User: How can a small helical binder grip a surface where greasy patches lie among charged side chains and exposed backbone? The target is the urease accessory protein UreE from Viridibacillus.

Target: MIIEEIVTNLEQMNPNDIKKRHMEKVYLESAHLMKRIQRVKTDHGNELGIRLKAPRDLVAGDVLYMDENNMIVIDVLSDDLLVISPRDIKEMGTIAHQLGNRHLPAQFEENDMLVQYDYLVEELLQELGIPFKREERKVKQAFRHIGHSHD

Starting binder: MPKFGEETVELLDQAISIAVFKLESQTFDDFLDYLFNYVVEKLGIKSPKIQKELFKFARKYLRRLWYNN

Co-folded model of the target and the binder:
């Protein structure tokens, strides 16, 4: 079976519509969310081909297949993250500017900056005295480099 | 310089759908080689000059799809 388009995302579905269906999961590393062409396997051992026609990344909760009784959904494996919690806009500006200069991809949630674990980044945060923690977490979307539209 | 049109793109798409299941390695280079050879065989392309241009075209086409480019 070849998946050429994403049906919907779990966040866009009514909870009753989700729970009435048997859910098969495809577990992906976050870096593989950027792959429009890949062979994947579900947690039930079923093999699928992904070949997206539209120019988009996969996102956690994306529904690859759905019928009345069944659905196949993307789930993302955990990343080893630095969760950076700057205390004010000056600290956020400081760390975002420095990590941006290093071309490190980042994601932002409310008051936190997320980057993948790097011991040099950890040392920088310690030197700057900016609050952070190291945490395993499932991200919703891939980490992409700023201005990175071609490899 | 040969131009590659709709038929070539259709063959490339067919080749991608086959390669995704057939290839043991899922690398860009292995897909590109499969796509190239598939189209060469289907179109009966014998000219080395035309084959070189097909390879460039297939590479560009696959790269646009590979990382959402």
């Amino acid at each position: 079976m070849i998946i050429e388009e994403i049906v919907t995302n779990l966040e866009q579905m009514n909870p009753n519509d989700i729970k009435k269906r048997h859910m098969e999961k495809v577990y992906l590393e976050s870096a593989h969310l950027m792959k429009r062409i890949q062979r994947v396997k579900t947690d039930h051992g079923n093999e699928l081909g992904i070949r997206l026609k539209a120019p988009r990344d996969l996102v956690a909760g994306d529904v690859l297949y759905m019928d009345e009784n069944n659905m196949i959904v993307i789930d993302v494996l955990s990343d080893d993250l630095l969760v950076i919690s700057p205390r004010d806009i000056k600290e956020m500006g400081t760390i975002a500017h420095q990590l941006g200069n290093r071309h490190l991809p980042a994601q932002f949630e409310e008051n936190d900056m997320l980057v993948q674990y790097d011991y040099l980044v950890e040392e920088l945060l310690q030197e700057l005295g900016i609050p952070f923690k190291r945490e395993e977490r499932k991200v919703k979307q891939a980490f992409r480099h700023i201005g990175h539209s071609h490899d | 310089m040969p131009k590659f049109g709709e038929e070539t793109v259709e063959l490339l798409d067919q080749a991608i759908s086959i390669a995704v299941f057939k290839l043991e390695s899922q690398t860009f280079d292995d897909f590109l080689d499969y796509l190239f050879n598939y189209v060469v065989e289907k179109l009966g392309i014998k000219s080395p000059k035309i084959q070189k241009e097909l390879f460039k075209f297939a590479r560009k086409y696959l790269r646009r799809l590979w990382y959402n480019n």

Expert: It has to cover the nonpolar patches while leaving polar groups with partners or water. All structures and binding effects here are computed from modelled interfaces, not measured.

User: What do the binder changes F21L, E24A and L62Y do?

Expert: Predicted affinity falls. In helix 1, F21 lies against the target's I2, E47, L48 and G49, whereas the smaller leucine packs only against I2. Y62 gains packing on target I37, apparently without compensating.

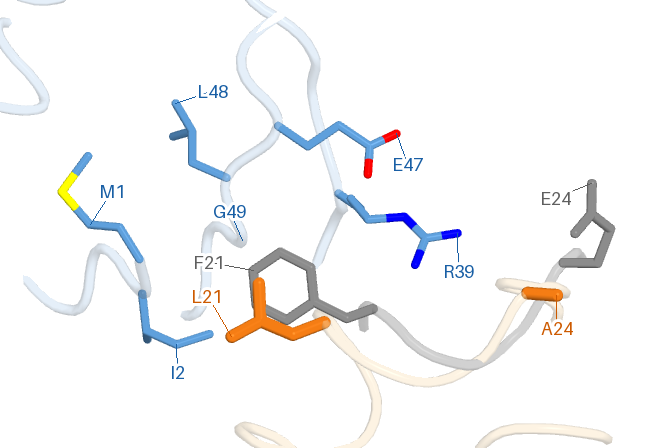
F21L and E24A near target I2, R39 and E47 to G49, with old side chains gray, new ones orange and target residues blue. Dashes in these pictures mark polar contacts in a single prediction; the discussion ignores those that don't recur across predictions.

User: What about D13S, L23F and Y67I?

Expert: This is expected to be a much weaker binder, with no reliable pose. Serine cannot keep D13's salt bridge to target R51, which is one possible cause.

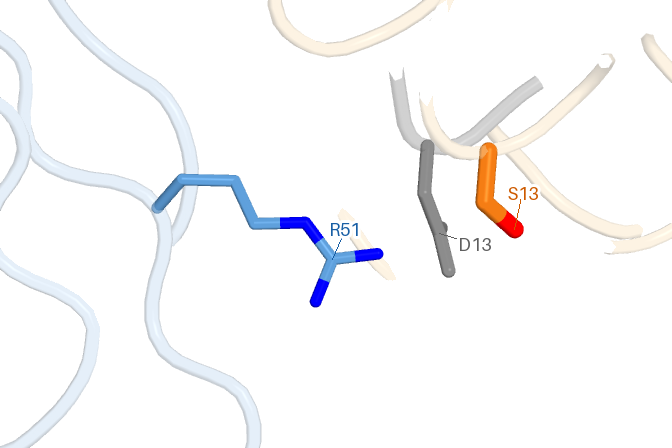
D13S beside target R51, overlaid on the earlier pose.

User: And E24M, F31L and L65I?

Expert: Predicted affinity drops sharply, and the binder has no dependable placement. F31 and L65 both rest on target I37 in the starting design, so reshaping them together may spoil that fit.

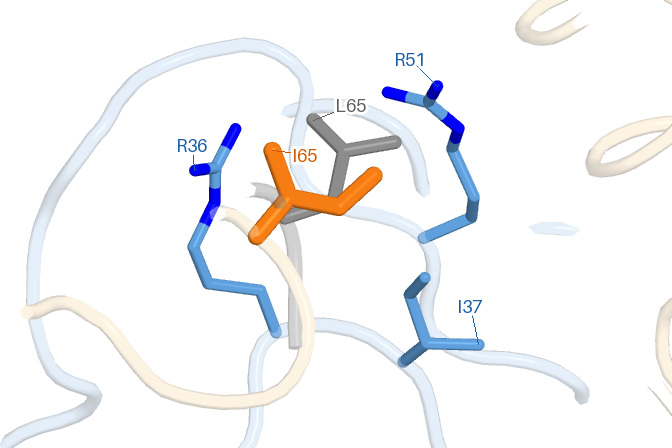
L65I with target R36, I37 and R51.

User: How do F21I, K22Y and Y67K fare?

Expert: Much weaker binding is expected, without a trustworthy pose. The F21 ring is lost again, and K67 adds positive charge near target R144. Either could contribute.

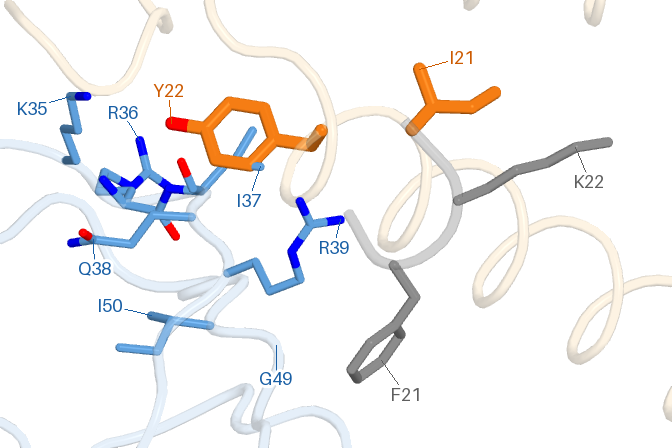
F21I and K22Y overlaid on the earlier pose, near target K35 to R39 and G49.

User: What happens with K22D, L65W and N69H?

Expert: Predicted affinity falls steeply, and no convincing complex forms. Tryptophan may be too bulky where L65 meets target I37 and R51, though N69's contact with target S149 and H150 is also at stake.

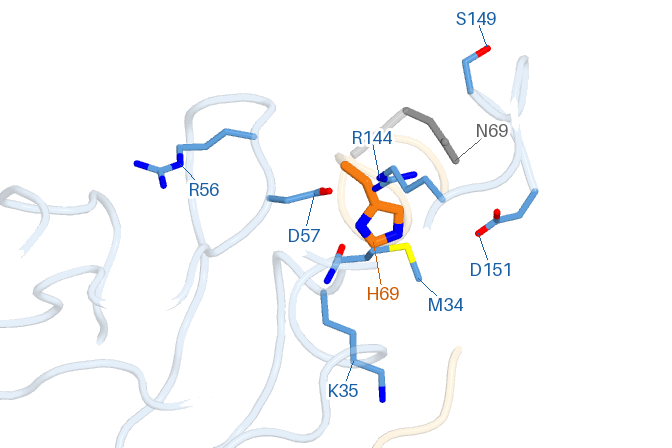
N69H overlaid on the earlier pose, near target R144, S149 and D151.

User: What about V20I, D33N and Y61W?

Expert: This is expected to be a stronger binder, and it becomes the best design so far. V20 packs on target R39 and G49; the longer isoleucine covers I37, R39 and R51, keeping the backbone hydrogen bond to R39. Residue 33 has no lasting target contact, and W61 gives up Y61's hydrogen bond to R51. Fuller packing at 20 is therefore a plausible explanation, though it is not isolated.

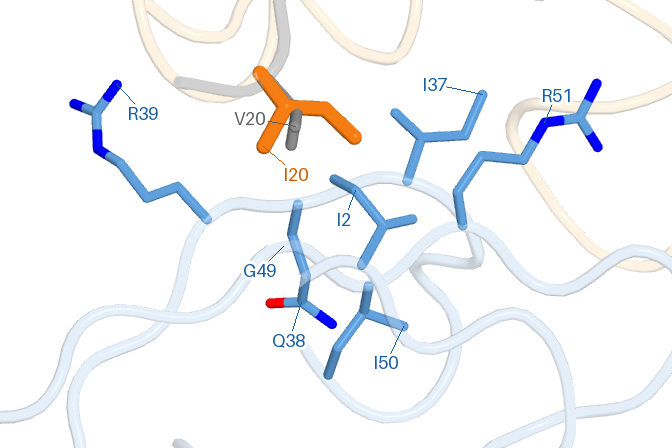
V20I among target I37, R39, G49 and R51.

User: Building on that, what do E24D, F31L and L65M do?

Expert: They bring a large fall in predicted affinity. M65 makes a backbone hydrogen bond to target R36, but L31 only grazes I37. Binder Q26 and Y67 also lose their packing on target R39 and M34, so the damage may be spread out.

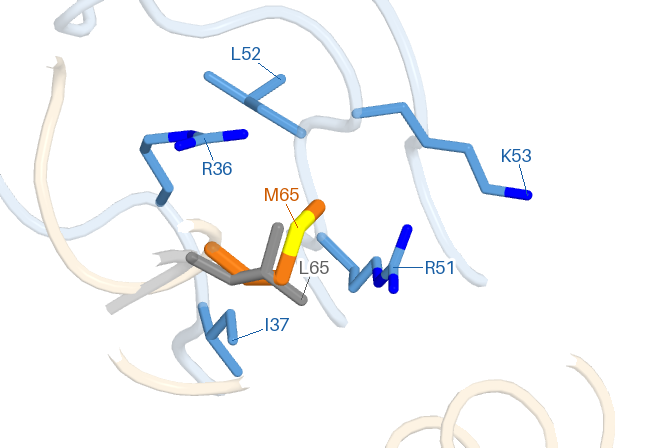
L65M near target R36, I37 and R51.

User: And E24R, F31A and Y67W?

Expert: A much weaker binder is expected, with no settled pose. R24 brings like charge near target R39, while alanine leaves a gap where F31 sits between the binder's helices and target I37. Both are plausible costs.

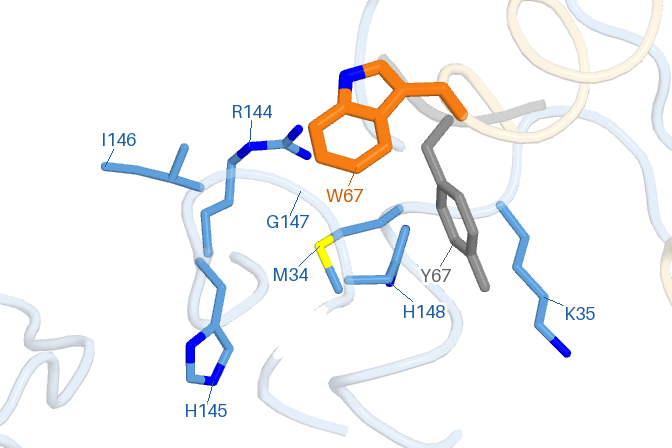
Y67W overlaid on the earlier pose, near target M34, K35 and R144.

User: What follows from L23F, R64H and Y67I?

Expert: Predicted affinity declines. F23 keeps the hydrogen bond to target R39, which runs through the backbone. However, H64 loses R64's backbone bond to target R36, and I67 merely brushes M34, where tyrosine packs.

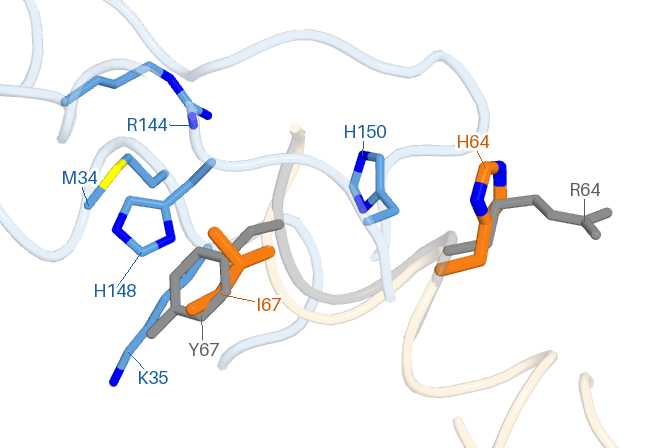
Y67I and R64H near target M34, K35 and R144.

User: How about I16Y, R64W and N68W?

Expert: The design is expected to bind far more weakly and has no reliable placement. Large rings may crowd I16's seat on target I37 and R51, or N68's against P55 and R56.

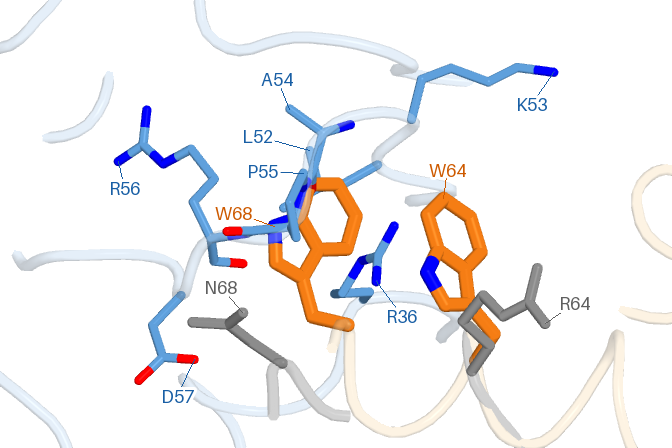
N68W and R64W overlaid on the earlier pose, near target R36, P55 and R56.

User: And D13G, I16Q and N69Y?

Expert: Predicted affinity plunges, leaving the pose uncertain. Glycine removes the carboxylate that now pairs with target R51 and K53, and can destabilize a helix. Glutamine puts a polar group against nonpolar target I37.

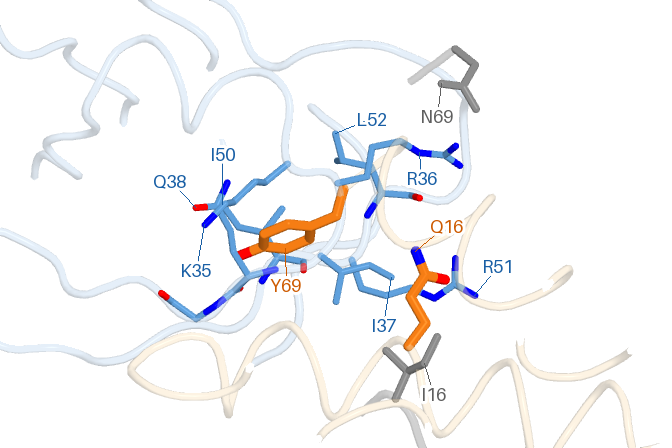
I16Q and N69Y overlaid on the earlier pose, near target R36, I37 and R51.

User: What do L32V, P48K and K60R do?

Expert: Predicted affinity rises, making this the best design so far. None of these positions touches the target steadily, before or after, so contacts don't explain the gain. Replacing proline might help helix 3 form, but that is conjecture.

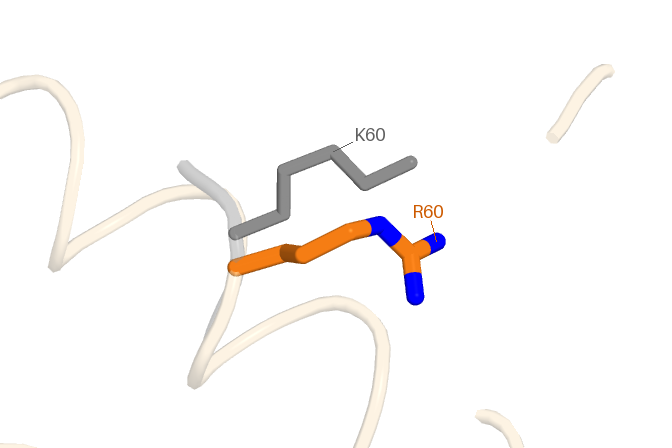
K60R, with no target residue close enough to be drawn.

User: From there, what about L65Y, W66Q and Y67Q?

Expert: This is expected to be a far weaker binder. Y65 gains hydrogen bonds to target R36 and R51 and packs on I37. But Q66 loses W66's packing on I37 and backbone pairing with R36, and Q67 loses Y67's hold on target M34 and K35. Those lost aromatic contacts probably outweigh the gains.

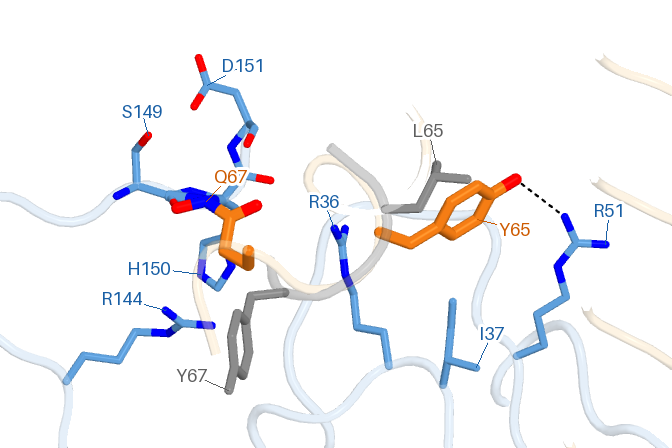
Y67Q and L65Y near target R36, I37, R51 and R144.

User: And I20A, E24R and Y67A?

Expert: Predicted affinity falls a long way, with no credible pose. The alanines strip away side chains that cover target I37, R39 and R51 on one side and M34 and K35 on the other, likely leaving too little buried surface.

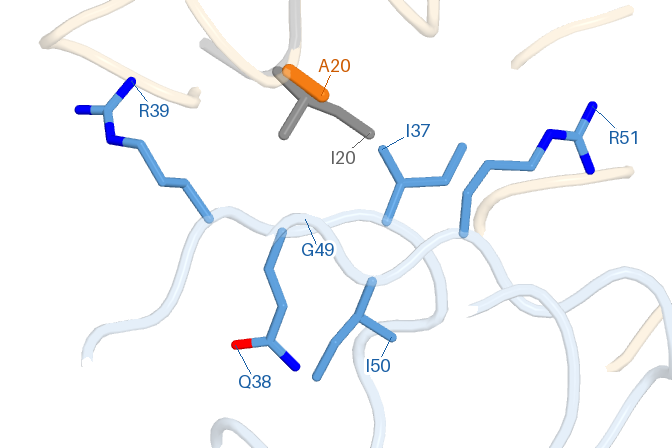
I20A overlaid on the earlier pose, near target I37, R39 and R51.

User: What happens with D13M, I16A and L65F?

Expert: Much weaker binding is expected. F65 gains backbone pairing and broad packing around target R36 and I37, but W66 loses its own pairing with R36. A16 still touches I37 and R51, while M13 replaces salt bridges to R51 and K53 with packing alone. More contact need not make up for lost charge pairing.

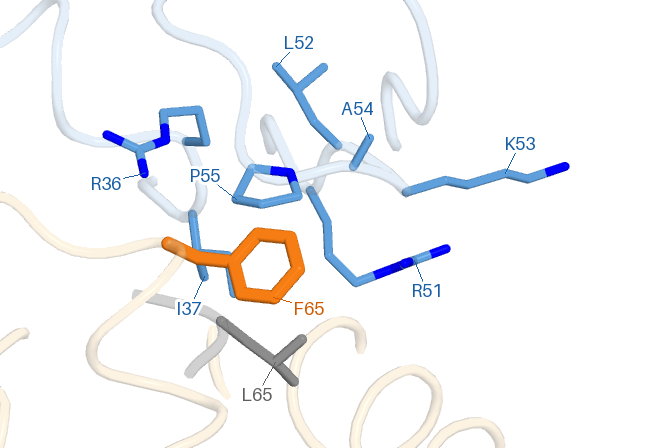
L65F against target R36, I37 and K53 to P55.

User: How do P2K, S17I and F31H fare?

Expert: Predicted affinity rises, and this becomes the best design so far. S17 only skims target I2, whereas isoleucine packs on I2 and R51, plausibly extending helix 1's nonpolar face. Binder N68 also gains hydrogen bonds to the backbone of target M34 and R56. Neither K2 nor H31 contacts the target steadily, so F31's packing on I37 appears dispensable here.

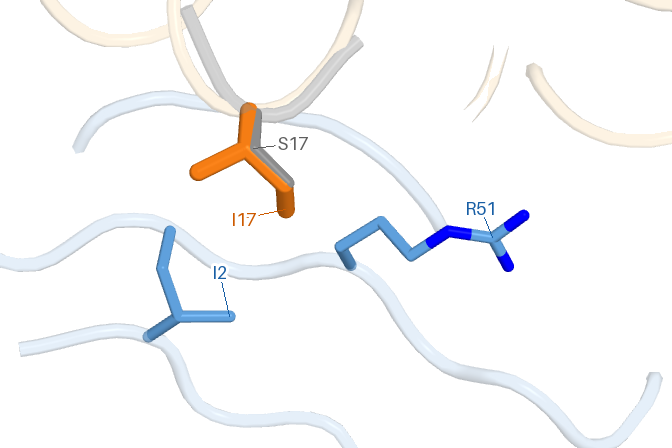
S17I beside target I2 and R51.

User: On that design, what do I16Y, R63Y and N69G do?

Expert: They give what is expected to be a far weaker binder, without a dependable pose. Tyrosine may again fit poorly against target I37, and glycine removes the side chain with which N69 meets target H150.

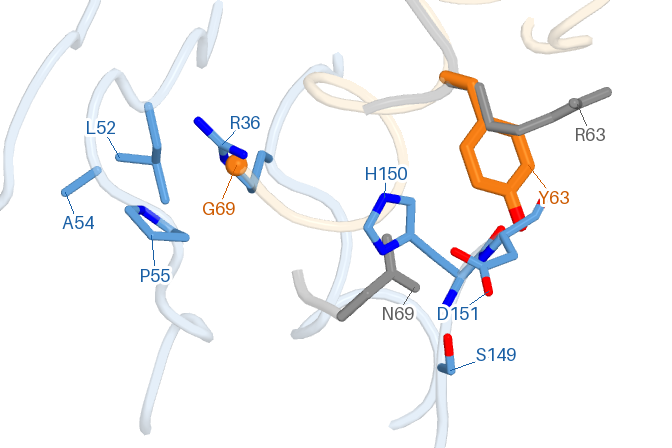
N69G and R63Y overlaid on the earlier pose, near target R36, H150 and D151.

User: And I16M, R64L and Y67W?

Expert: Predicted affinity drops sharply, and the contacts don't show why. M16 still packs on target I37 and adds R51, L64 keeps the backbone bond to R36, and W67 still covers M34 and K35.

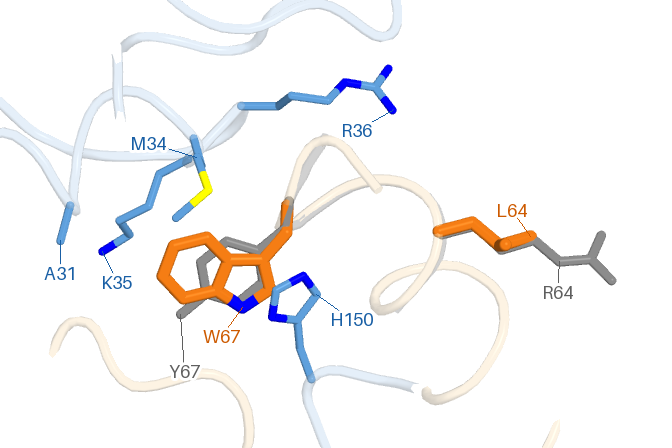
Y67W and R64L near target M34, K35 and R36.

User: Which design is best overall, and what does this target want?

Expert: The best carries V20I, D33N, Y61W, L32V, P48K, K60R, P2K, S17I and F31H. It is expected to be a much stronger binder than the start, and its interface is modelled with confidence.

Final binder: MKKFGEETVELLDQAIIIAIFKLESQTFDDHVNYLFNYVVEKLGIKSKKIQKELFKFARRWLRRLWYNN

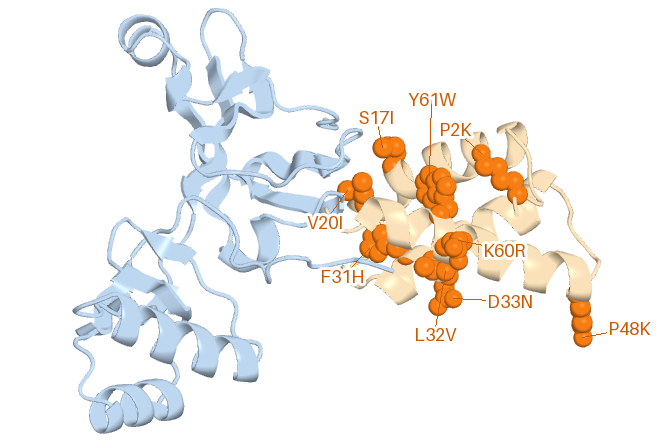
The final complex, with target pale blue, binder pale orange and side chains that differ from the start as orange spheres.

The predictions favor a nonpolar face on helix 1: isoleucines at 16, 17 and 20 covering target I2, I37 and the long side chains of R39 and R51, with F21's ring over I2, L48 and G49. Beside it, they favor an acid at 13 to pair with R51. Backbone hydrogen bonds from binder 20, 21 and 23 hold target R39.

At the binder's far end, they favor aromatic W66 on target I37 and Y67 on M34 and K35, backbone bonds from 64 and 66 to R36, and small polar asparagines at 68 and 69 reaching R56, D57 and H150.

They disfavor removing the acid at 13, shrinking 20 or 21, and replacing I16, L65 or Y67, even with similar side chains. Since the changes always come in groups, each single-position preference remains an inference.